Mutating a nanobody against a Trichomonas vaginalis KilA-N domain protein

Target, a KilA-N domain-containing protein from Trichomonas vaginalis (possibly just one domain of it): MEKKLQAKDKSLQKRIPRSVPKGKEKNYKYMIYTEEMENEEDRDMVMLHLVRRNNKSFYDLAKIYKSDRNWFYRENLPISMTPNEDVKQIVQDTLPQTHYDIKGCTILTFKEDLPLLKEKITEYFDNFKQAE

Starting binder, a nanobody of 120 residues: DVQLVESGGGLVQPGGSLRLSCAASGDTPFISVMGWYRQAPGKQRELVATITYSGITKYADSVKGRFTISRDNAKNTVYLQMNSLRPEDTAVYYCNAQARRVDPPRLDYWGQGTLVTVSS

Computed backbone of the complex, before any changes:
Amino acid sequence: MEKKLQAKDKSLQKRIPRSVPKGKEKNYKYMIYTEEMENEEDRDMVMLHLVRRNNKSFYDLAKIYKSDRNWFYRENLPISMTPNEDVKQIVQDTLPQTHYDIKGCTILTFKEDLPLLKEKITEYFDNFKQAE
Amino acid sequence: DVQLVESGGGLVQPGGSLRLSCAASGDTPFISVMGWYRQAPGKQRELVATITYSGITKYADSVKGRFTISRDNAKNTVYLQMNSLRPEDTAVYYCNAQARRVDPPRLDYWGQGTLVTVSS
């Protein structure tokens, strides 16, 4: 289980043990961050943005990572994971079609649904690490 | 696509009551806001009431205290309870649903209208 909770980009560079086979290096970070809707009438809803980055490219997201827009974060992910596609599938499997819209790496959903989604997404990431 | 089906209009005497219903059906996306608008002959369509998914309401000043909007999210249905009706409430009442998507961010849907006539 990943226990690093408040790492900054430059503190997130990890030394990969020499015994790790090539192609199984765990050097990807994943974040889901929020965006508030512009109109007051839409304040029941939220945009979720799905991003996977390596250590270098994650540096550009440091402000969001440190902010209250950081809704979900994991690091030390292997390249074999497909978290964006799997998270989109979790949303579709969890919520009625009337509760979401998905385009690219953006998910529109109700704020009331976020606790359930976080539970299911957390289960996915925890179970994947155990199967490694 | 979304279809809005209104019901509950009719002829009523001043001081009477009517309840309008509007159900959204079809391939419905996010419906964040539902509402009622009305149009009297020779006048522009005007807001009557709106309600958000979480239940936040807005009313035109001319109907406050007499009309109540409510919503059943499981049925995608909005209601308008109209009490203490007056002749100036006579109009065609239109259901509106405002859907949200990632792109394009907003789509409006309108019903065909239901006539409310308040007359002796």
């Amino acid at each position: 289980m990943e226990k690093k909770l408040q790492a900054k980009d430059k503190s997130l560079q990890k030394r990969i043990p020499r015994s790790v086979p090539k192609g199984k290096e765990k050097n990807y970070k994943y974040m889901i961050y929020t965006e508030e809707m512009e109109n007051e009438e839409d304040r029941d809803m939220v945009m979720l943005h799905l991003v996977r980055r390596n250590n270098k490219s994650f540096y550009d997201l440091a402000k969001i990572y440190k902010s209250d827009r950081n809704w979900f974060y994991r690091e030390n992910l292997p390249i074999s994971m497909t978290p964006n596609e799997d998270v989109k599938q979790i949303v579709q499997d969890t919520l009625p079609q009337t509760h979401y819209d998905i385009k690219g790496c953006t998910i529109l959903t109700f704020k009331e649904d976020l606790p359930l989604l976080k539970e299911k997404i957390t289960e996915y990431f925890d179970n994947f690490k155990q199967a490694e | 696509d979304v279809q809005l089906v209104e019901s509950g209009g009719g002829l009523v005497q001043p001081g009477g009551s009517l309840r309008l219903s509007c159900a959204a059906s079809g391939d419905t996306p996010f419906i964040s806001v539902m509402g009622w608008y009305r149009q009297a002959p020779g006048k522009q369509r005007e807001l009557v009431a709106t309600i958000t998914y979480s239940g936040i309401t807005k009313y035109a000043d001319s109907v406050k205290g007499r009309f109540t909007i409510s919503r059943d999210n499981a049925k995608n249905t909005v209601y308008l309870q109209m009490n203490s009706l007056r002749p100036e409430d006579t109009a065609v009442y239109y259901c509106n649903a405002q859907a949200r998507r990632v792109d394009p961010p907003r789509l409006d849907y309108w019903g065909q209208g239901t006539l409310v006539t308040v007359s002796s």

The site on the target includes an acidic loop bearing Glu41, Asp42 and Asp44, and a nonpolar patch of strand residues including Met45, Leu108 and Phe110. Nearby, a target loop from Gln97 to Tyr100 leads into a strand bearing Asp101, Ile102 and Lys103, and a helix contributes Glu112. The nanobody meets this surface with its three binding loops, CDR1, CDR2 and CDR3.

Numbering is sequential along each chain and follows no antibody scheme. All mutations are in the binder, and each design is made from the running best, initially the starting nanobody. The structures and binding effects described here are computed predictions, and none has been measured.

1. What does Arg100→Phe in CDR3 do? Prediction: the design scores below the running best. The binder's arginine forms a salt bridge with target Asp42 and packs against that residue and Met45. Phenylalanine offers a nonpolar surface but no charge to pair with the acidic loop, which may explain the loss. The mutant has no reliable pose, so its own contacts are unknown.

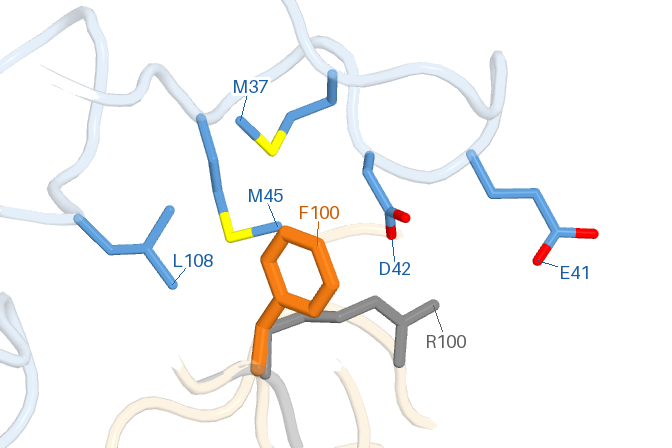
Arg100→Phe beside target Glu41, Asp42 and Met45, with the old side chain in gray, the new one in orange and target residues in blue. In every panel, a dashed line is a polar contact in that particular model; the text goes by what most predictions agree on, which may be fewer bonds.

2. How does Val102→Ser, also in CDR3, fare? Prediction: modelled binding is greatly reduced. The valine makes a backbone hydrogen bond to target Asp101 and rests against target Asp101, Lys103 and Thr106. With serine, the complex cannot be modelled confidently. Serine has the same backbone groups, so the likely cause is the loss of a branched, nonpolar side chain that helps seat the loop.

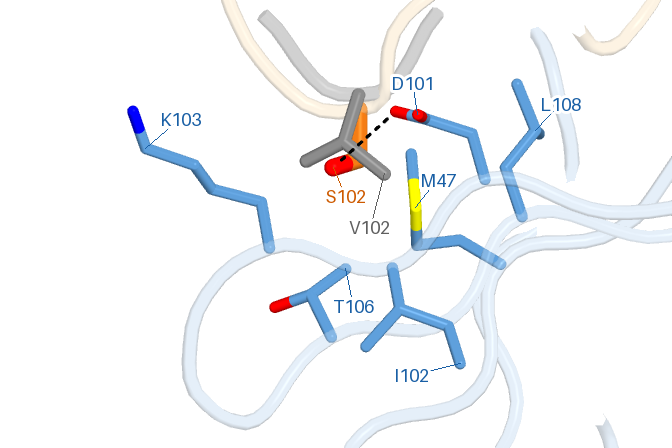
Val102→Ser with target Asp101, Ile102, Lys103 and Thr106.

3. What follows from Thr52→Trp and Tyr53→Phe in CDR2? Prediction: modelled binding is essentially unchanged. The threonine only grazes target Glu41 and Asp44, whereas tryptophan packs against Glu41 and Arg43 and hydrogen-bonds to the backbone of Glu40. Without its hydroxyl, binder residue 53 loses hydrogen bonds to target His99 and Glu112, but it lies against both, keeps Phe110 and gains a backbone bond to Asp44. Gains and losses may cancel, and neither mutation is kept.

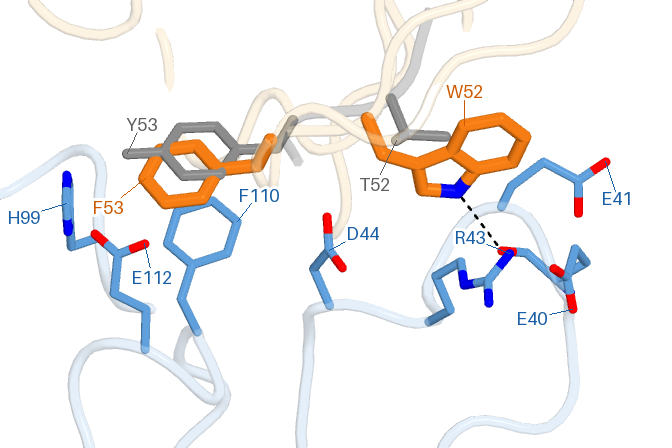
Thr52→Trp and Tyr53→Phe with target Glu40, Glu41, Arg43, His99 and Phe110.

4. How do Ser32→Asp and Val33→Gly in CDR1 compare with the running best? Prediction: the pair scores far below it. The serine hydrogen-bonds to target Asp42 and touches Met45, while the valine leans on target Glu41. No dependable pose emerges for the mutant. Aspartate would bring negative charge to an already acidic loop, and glycine would remove packing and loosen the backbone. Either could be responsible.

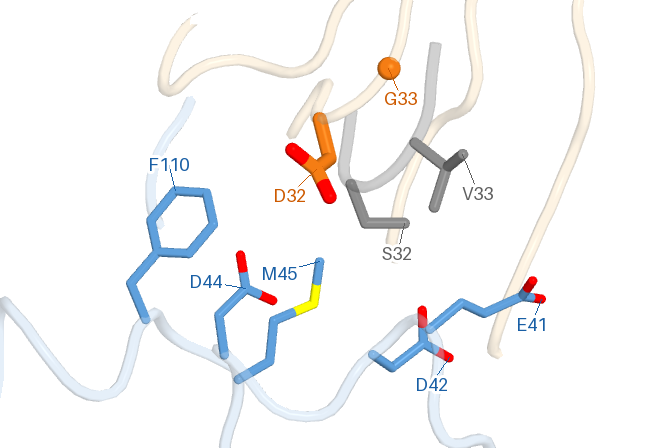
Ser32→Asp and Val33→Gly near target Glu41, Asp42 and Met45.

5. What happens with Phe30→Tyr in CDR1 and Val102→Glu in CDR3? Prediction: expected binding is sharply reduced. The phenylalanine sits against target Met45, His99, Leu108, Thr109 and Phe110, where an added hydroxyl might be hard to accommodate. Glutamate replaces the valine's nonpolar bulk with a negative charge beside target Asp101. The pose is uncertain, and since design 2 falls just as far through position 102 alone, the tyrosine cannot be judged.

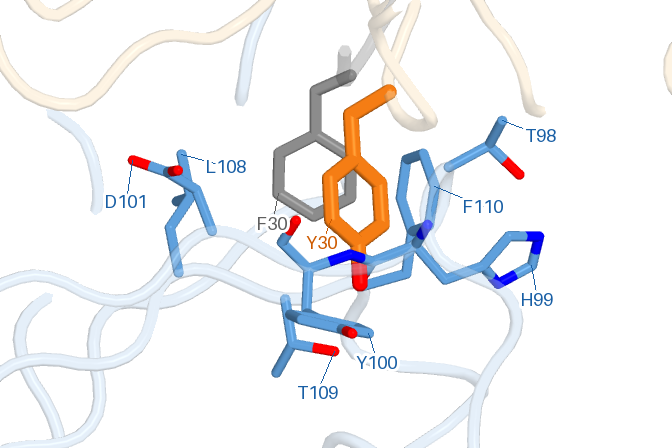
Phe30→Tyr, laid onto the earlier design's pose, among target His99, Leu108, Thr109 and Phe110.

6. What is the effect of Ser32→Tyr in CDR1 with Tyr53→Val in CDR2? Prediction: the design scores about level with the running best. In place of the serine's bond to target Asp42, the new tyrosine hydrogen-bonds to Asp44 and packs against Asp44, Met45 and Phe110. The valine touches target Thr98 and Phe110 but lacks the old hydrogen bonds to His99 and Glu112. Binder Ser54 also loses its bonds to target Asp44. One ring may be making up for the removal of another, and the running best stays the same.

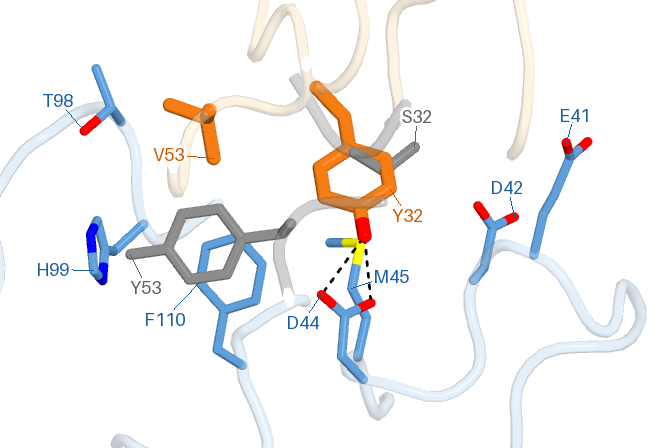
Ser32→Tyr and Tyr53→Val with target Asp44, Met45, Thr98 and Phe110.

7. Where do Tyr53→Leu and Ser54→Tyr leave the design? Prediction: modelled binding is about the same. Leucine packs against target His99 and Phe110 without the former hydrogen bonds. Binder residue 54 gives up its bonds to target Asp44 and, as tyrosine, bonds to His99 and Asp113 while lying against Phe110 and Glu112. The new tyrosine seems to take over much of the old one's role in CDR2. The pair is not carried forward.

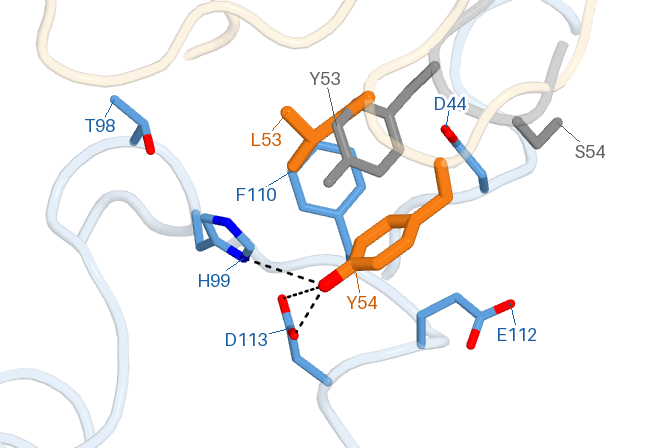
Tyr53→Leu and Ser54→Tyr with target Asp44, His99, Phe110, Glu112 and Asp113.

8. What does Thr28→Leu in CDR1 do? Prediction: modelled binding is improved, and this design becomes the running best. Threonine hardly reaches target Thr98, whereas the longer leucine packs against it and makes a backbone hydrogen bond to Gln97. Binder Asp27 gains a hydrogen bond to target Gln97 too. The added nonpolar contact plausibly settles this stretch of CDR1 against the target loop, bringing the polar groups within reach.

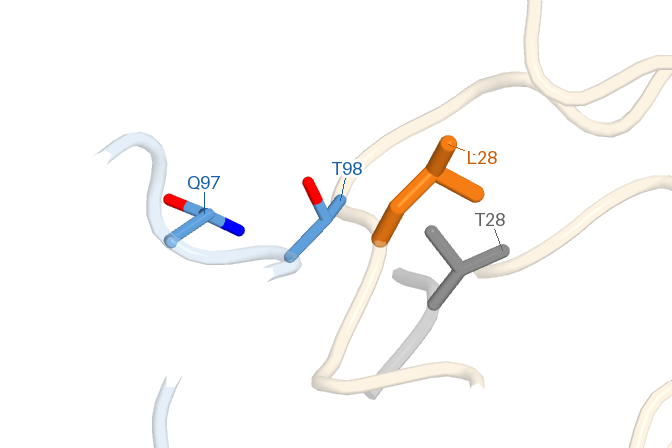
Thr28→Leu beside target Gln97 and Thr98.

9. How does Thr52→Gly in CDR2 fare together with Val102→Ala in CDR3? Prediction: the design scores below the running best. Position 52 has only marginal contact with the target before and after. Alanine keeps the valine's backbone bond to target Asp101 and its packing partners, and also touches target Ile102. However, binder Asp103 loses its salt bridge with target Lys103. The smaller side chain may let CDR3 shift, though the glycine could also contribute.

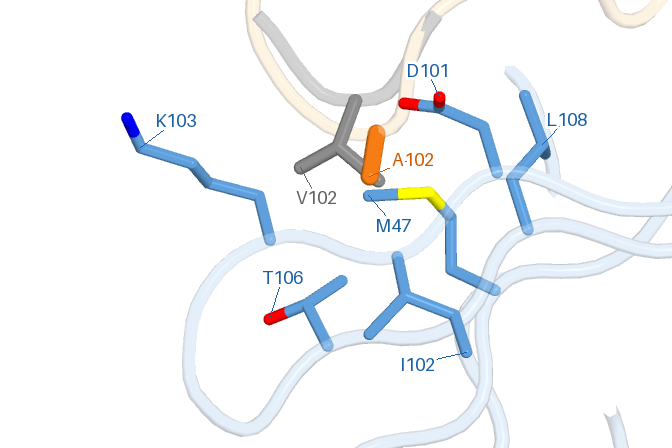
Val102→Ala with target Asp101, Ile102, Lys103 and Thr106.

10. And what of Val102→Ala alone? Prediction: it scores far below the running best. The valine's contacts with target Asp101, Lys103 and Thr106 give way to a complex with no trustworthy pose. Alanine is nonpolar, so this result and the serine result together suggest that valine's size and branching matter. The contacts do not explain why the drop is milder alongside Thr52→Gly.

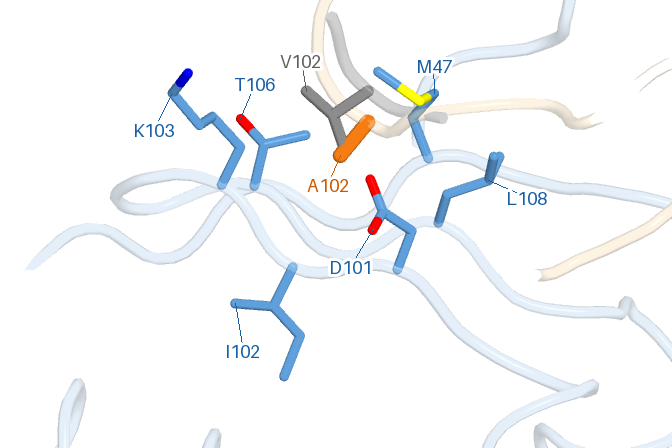
Val102→Ala near target Met47, Asp101, Lys103, Thr106 and Leu108.

11. What comes of Phe30→Ile in CDR1 and Gln98→Glu in CDR3? Prediction: the pair scores above the running best and replaces it. Isoleucine keeps the phenylalanine's contacts with target His99, Tyr100, Leu108 and Phe110 but gives up Met45, Thr98 and Thr109. Binder Ser32 regains its bond to target Asp42, and binder Val33 its packing on target Glu41, so a smaller side chain may let CDR1 sit better. The glutamine has no lasting target contact, and glutamate places a like charge near target Glu41, which would ordinarily be unfavorable. The contacts leave the gain partly unexplained, and neither mutation can be credited alone.

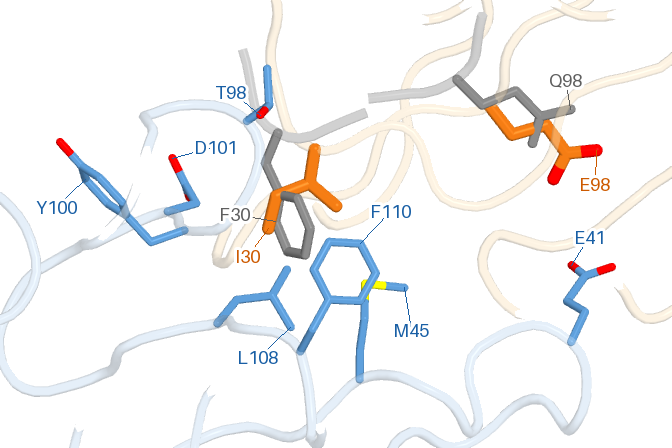
Phe30→Ile and Gln98→Glu with target Glu41, Tyr100, Leu108 and Phe110.

12. How does Ala99→Lys in CDR3 affect the design? Prediction: expected binding is reduced. Neither side chain makes steady contact with the target, so the added positive charge finds no partner there. Elsewhere, binder Ser32 loses its hydrogen bond to target Asp42, while binder Val102 picks up contact with target Ile102. Any effect is probably indirect, with the long lysine disturbing the neighboring loops.

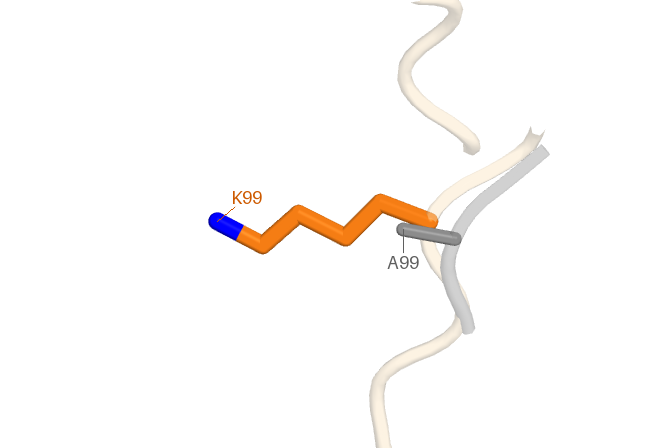
Ala99→Lys, with no target residue close enough to be drawn.

13. What do Thr52→Asn and Ser54→Gly do in CDR2? Prediction: modelled binding is improved, making this the new running best. Where threonine packs against target Glu41, asparagine hydrogen-bonds to that residue's backbone. Glycine drops the serine's side-chain bond to target Asp44 but preserves the backbone bond, and binder Tyr53 loses its bond to target His99. Asparagine and glycine both suit tight turns, so the loop may fit the target more comfortably, but their separate shares are unknown.

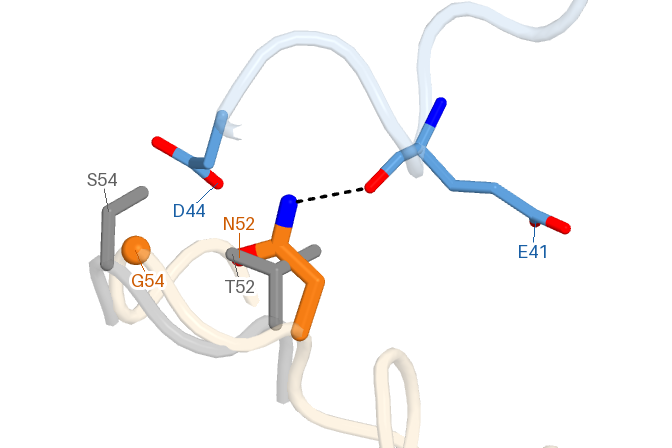
Thr52→Asn and Ser54→Gly beside target Glu41 and Asp44.

14. What happens with Arg100→His and Asp103→Tyr in CDR3? Prediction: the design scores below the running best. The arginine now forms salt bridges with both target Glu41 and Asp42. Histidine, shorter and mostly neutral, keeps the packing on target Asp42 and Met45 but offers a hydrogen bond to Asp42 in their place. The tyrosine touches target Lys103 without the aspartate's salt bridge. Lost charge pairing is a likely cause, at either position or both.

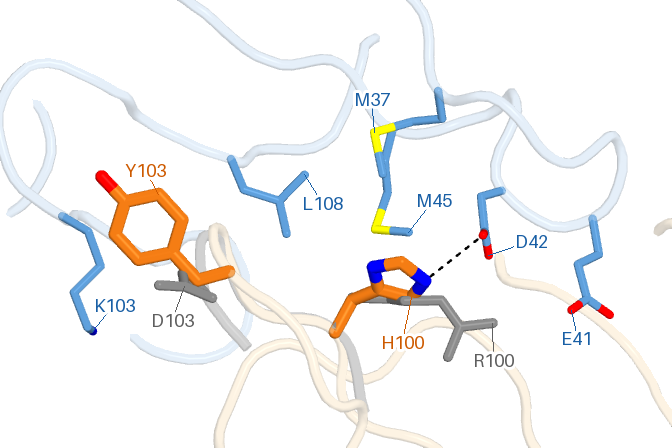
Arg100→His and Asp103→Tyr with target Glu41, Asp42, Met45 and Lys103.

15. How do Ile56→Ser in CDR2 and Arg100→Tyr in CDR3 fare? Prediction: expected binding is reduced. Binder position 56 has no persistent target contact with either side chain. Tyrosine packs against target Met37, Asp42 and Met45 and hydrogen-bonds to Asp42, but the arginine's salt bridges are gone. Binder Leu28 also loses its backbone bond to target Gln97. As with phenylalanine and histidine, a ring appears to be a poor substitute for positive charge, although a cost from the serine cannot be excluded.

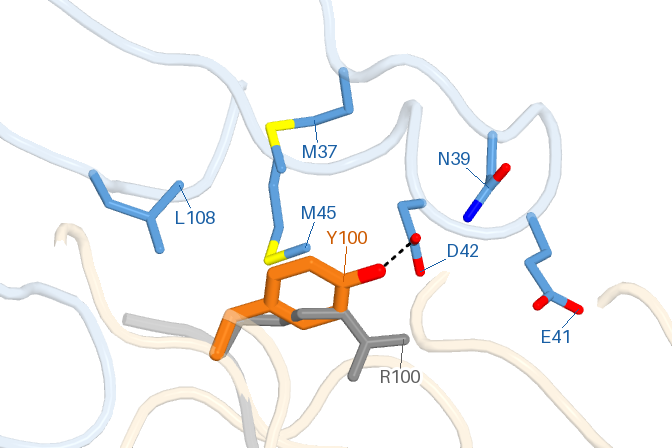
Arg100→Tyr with target Met37, Glu41, Asp42 and Met45.

16. What is the result of Pro29→Gln and Ser32→Glu in CDR1? Prediction: the pair scores far below the running best. The proline only brushes target Thr98, and the serine hydrogen-bonds to target Asp42. The mutant cannot be placed with confidence. Since a bulky tyrosine is tolerated at position 32 in design 6, while both designs with an acid there fall steeply, repulsion seems likelier than crowding. Losing the proline's rigidity could matter as well.

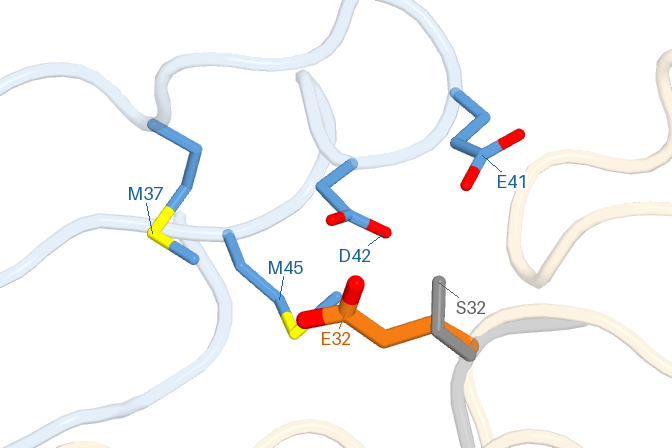
Ser32→Glu, laid onto the earlier design's pose, near target Glu41, Asp42 and Met45.

17. What does Leu28→Thr in CDR1 do together with Arg100→Tyr in CDR3? Prediction: modelled binding is greatly reduced. Threonine still touches target Thr98 but lacks the leucine's backbone bond to Gln97. Tyrosine again trades the arginine's salt bridges for packing and a hydrogen bond to target Asp42. A new salt bridge from binder Arg101 to target Asp101 does not make up the difference. The drop exceeds that of design 15, which fits the benefit of leucine seen in design 8.

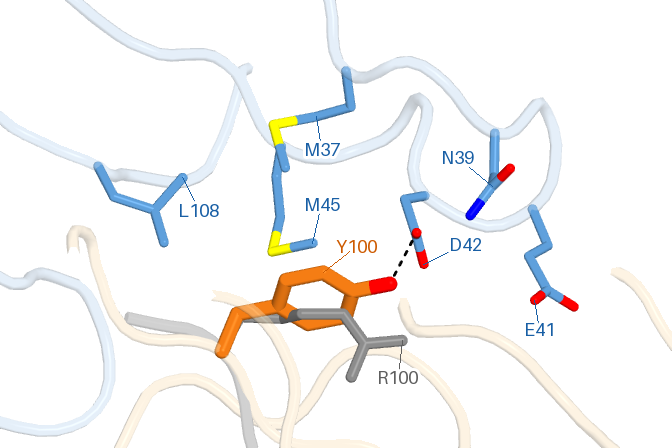
Arg100→Tyr near target Met37, Asn39, Glu41, Asp42 and Met45.

The best design overall is design 13, which carries Thr28→Leu, Phe30→Ile, Thr52→Asn, Ser54→Gly and Gln98→Glu. It scores far above the starting nanobody, and its interface is predicted with confidence.

Final sequence: DVQLVESGGGLVQPGGSLRLSCAASGDLPIISVMGWYRQAPGKQRELVATINYGGITKYADSVKGRFTISRDNAKNTVYLQMNSLRPEDTAVYYCNAEARRVDPPRLDYWGQGTLVTVSS

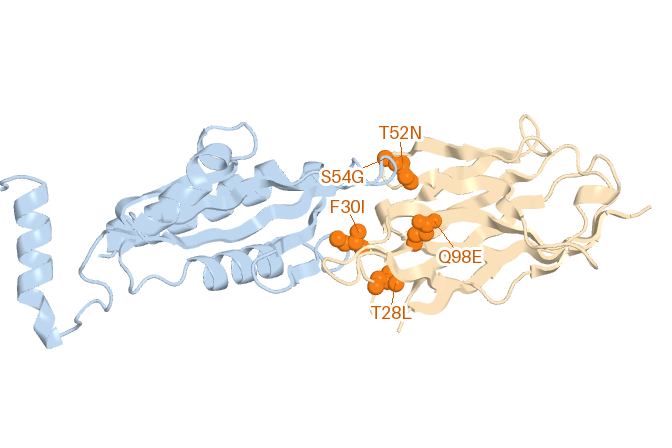
The whole final complex, with the target in pale blue, the binder in pale orange and the side chains that differ from the start as orange spheres.

Against this target, the predictions favor positive charge and neutral hydrogen-bond donors facing the acidic loop. Binder Arg100 pairs with target Glu41 and Asp42, binder Arg106 also pairs with Glu41, and binder Ser32 bonds to Asp42. At the target strand from Asp101 to Lys103, they favor a branched, nonpolar valine at binder position 102, with Asp103 beside it supplying a salt bridge.

In CDR1, the favored side chains are aliphatic: leucine at 28 against target Thr98, and isoleucine at 30 against target Leu108 and Phe110, the latter tried only alongside binder Glu98. CDR2 is more tolerant, though every posed variant at binder position 53 keeps contact with target Phe110. The preferred combination there is Asn52, Tyr53 and Gly54.

The predictions argue against shrinking binder Val102 or making it polar, replacing Arg100 with a ring, and putting lysine at 99. An acid at binder position 32 is also best avoided, although that evidence comes only from paired mutations.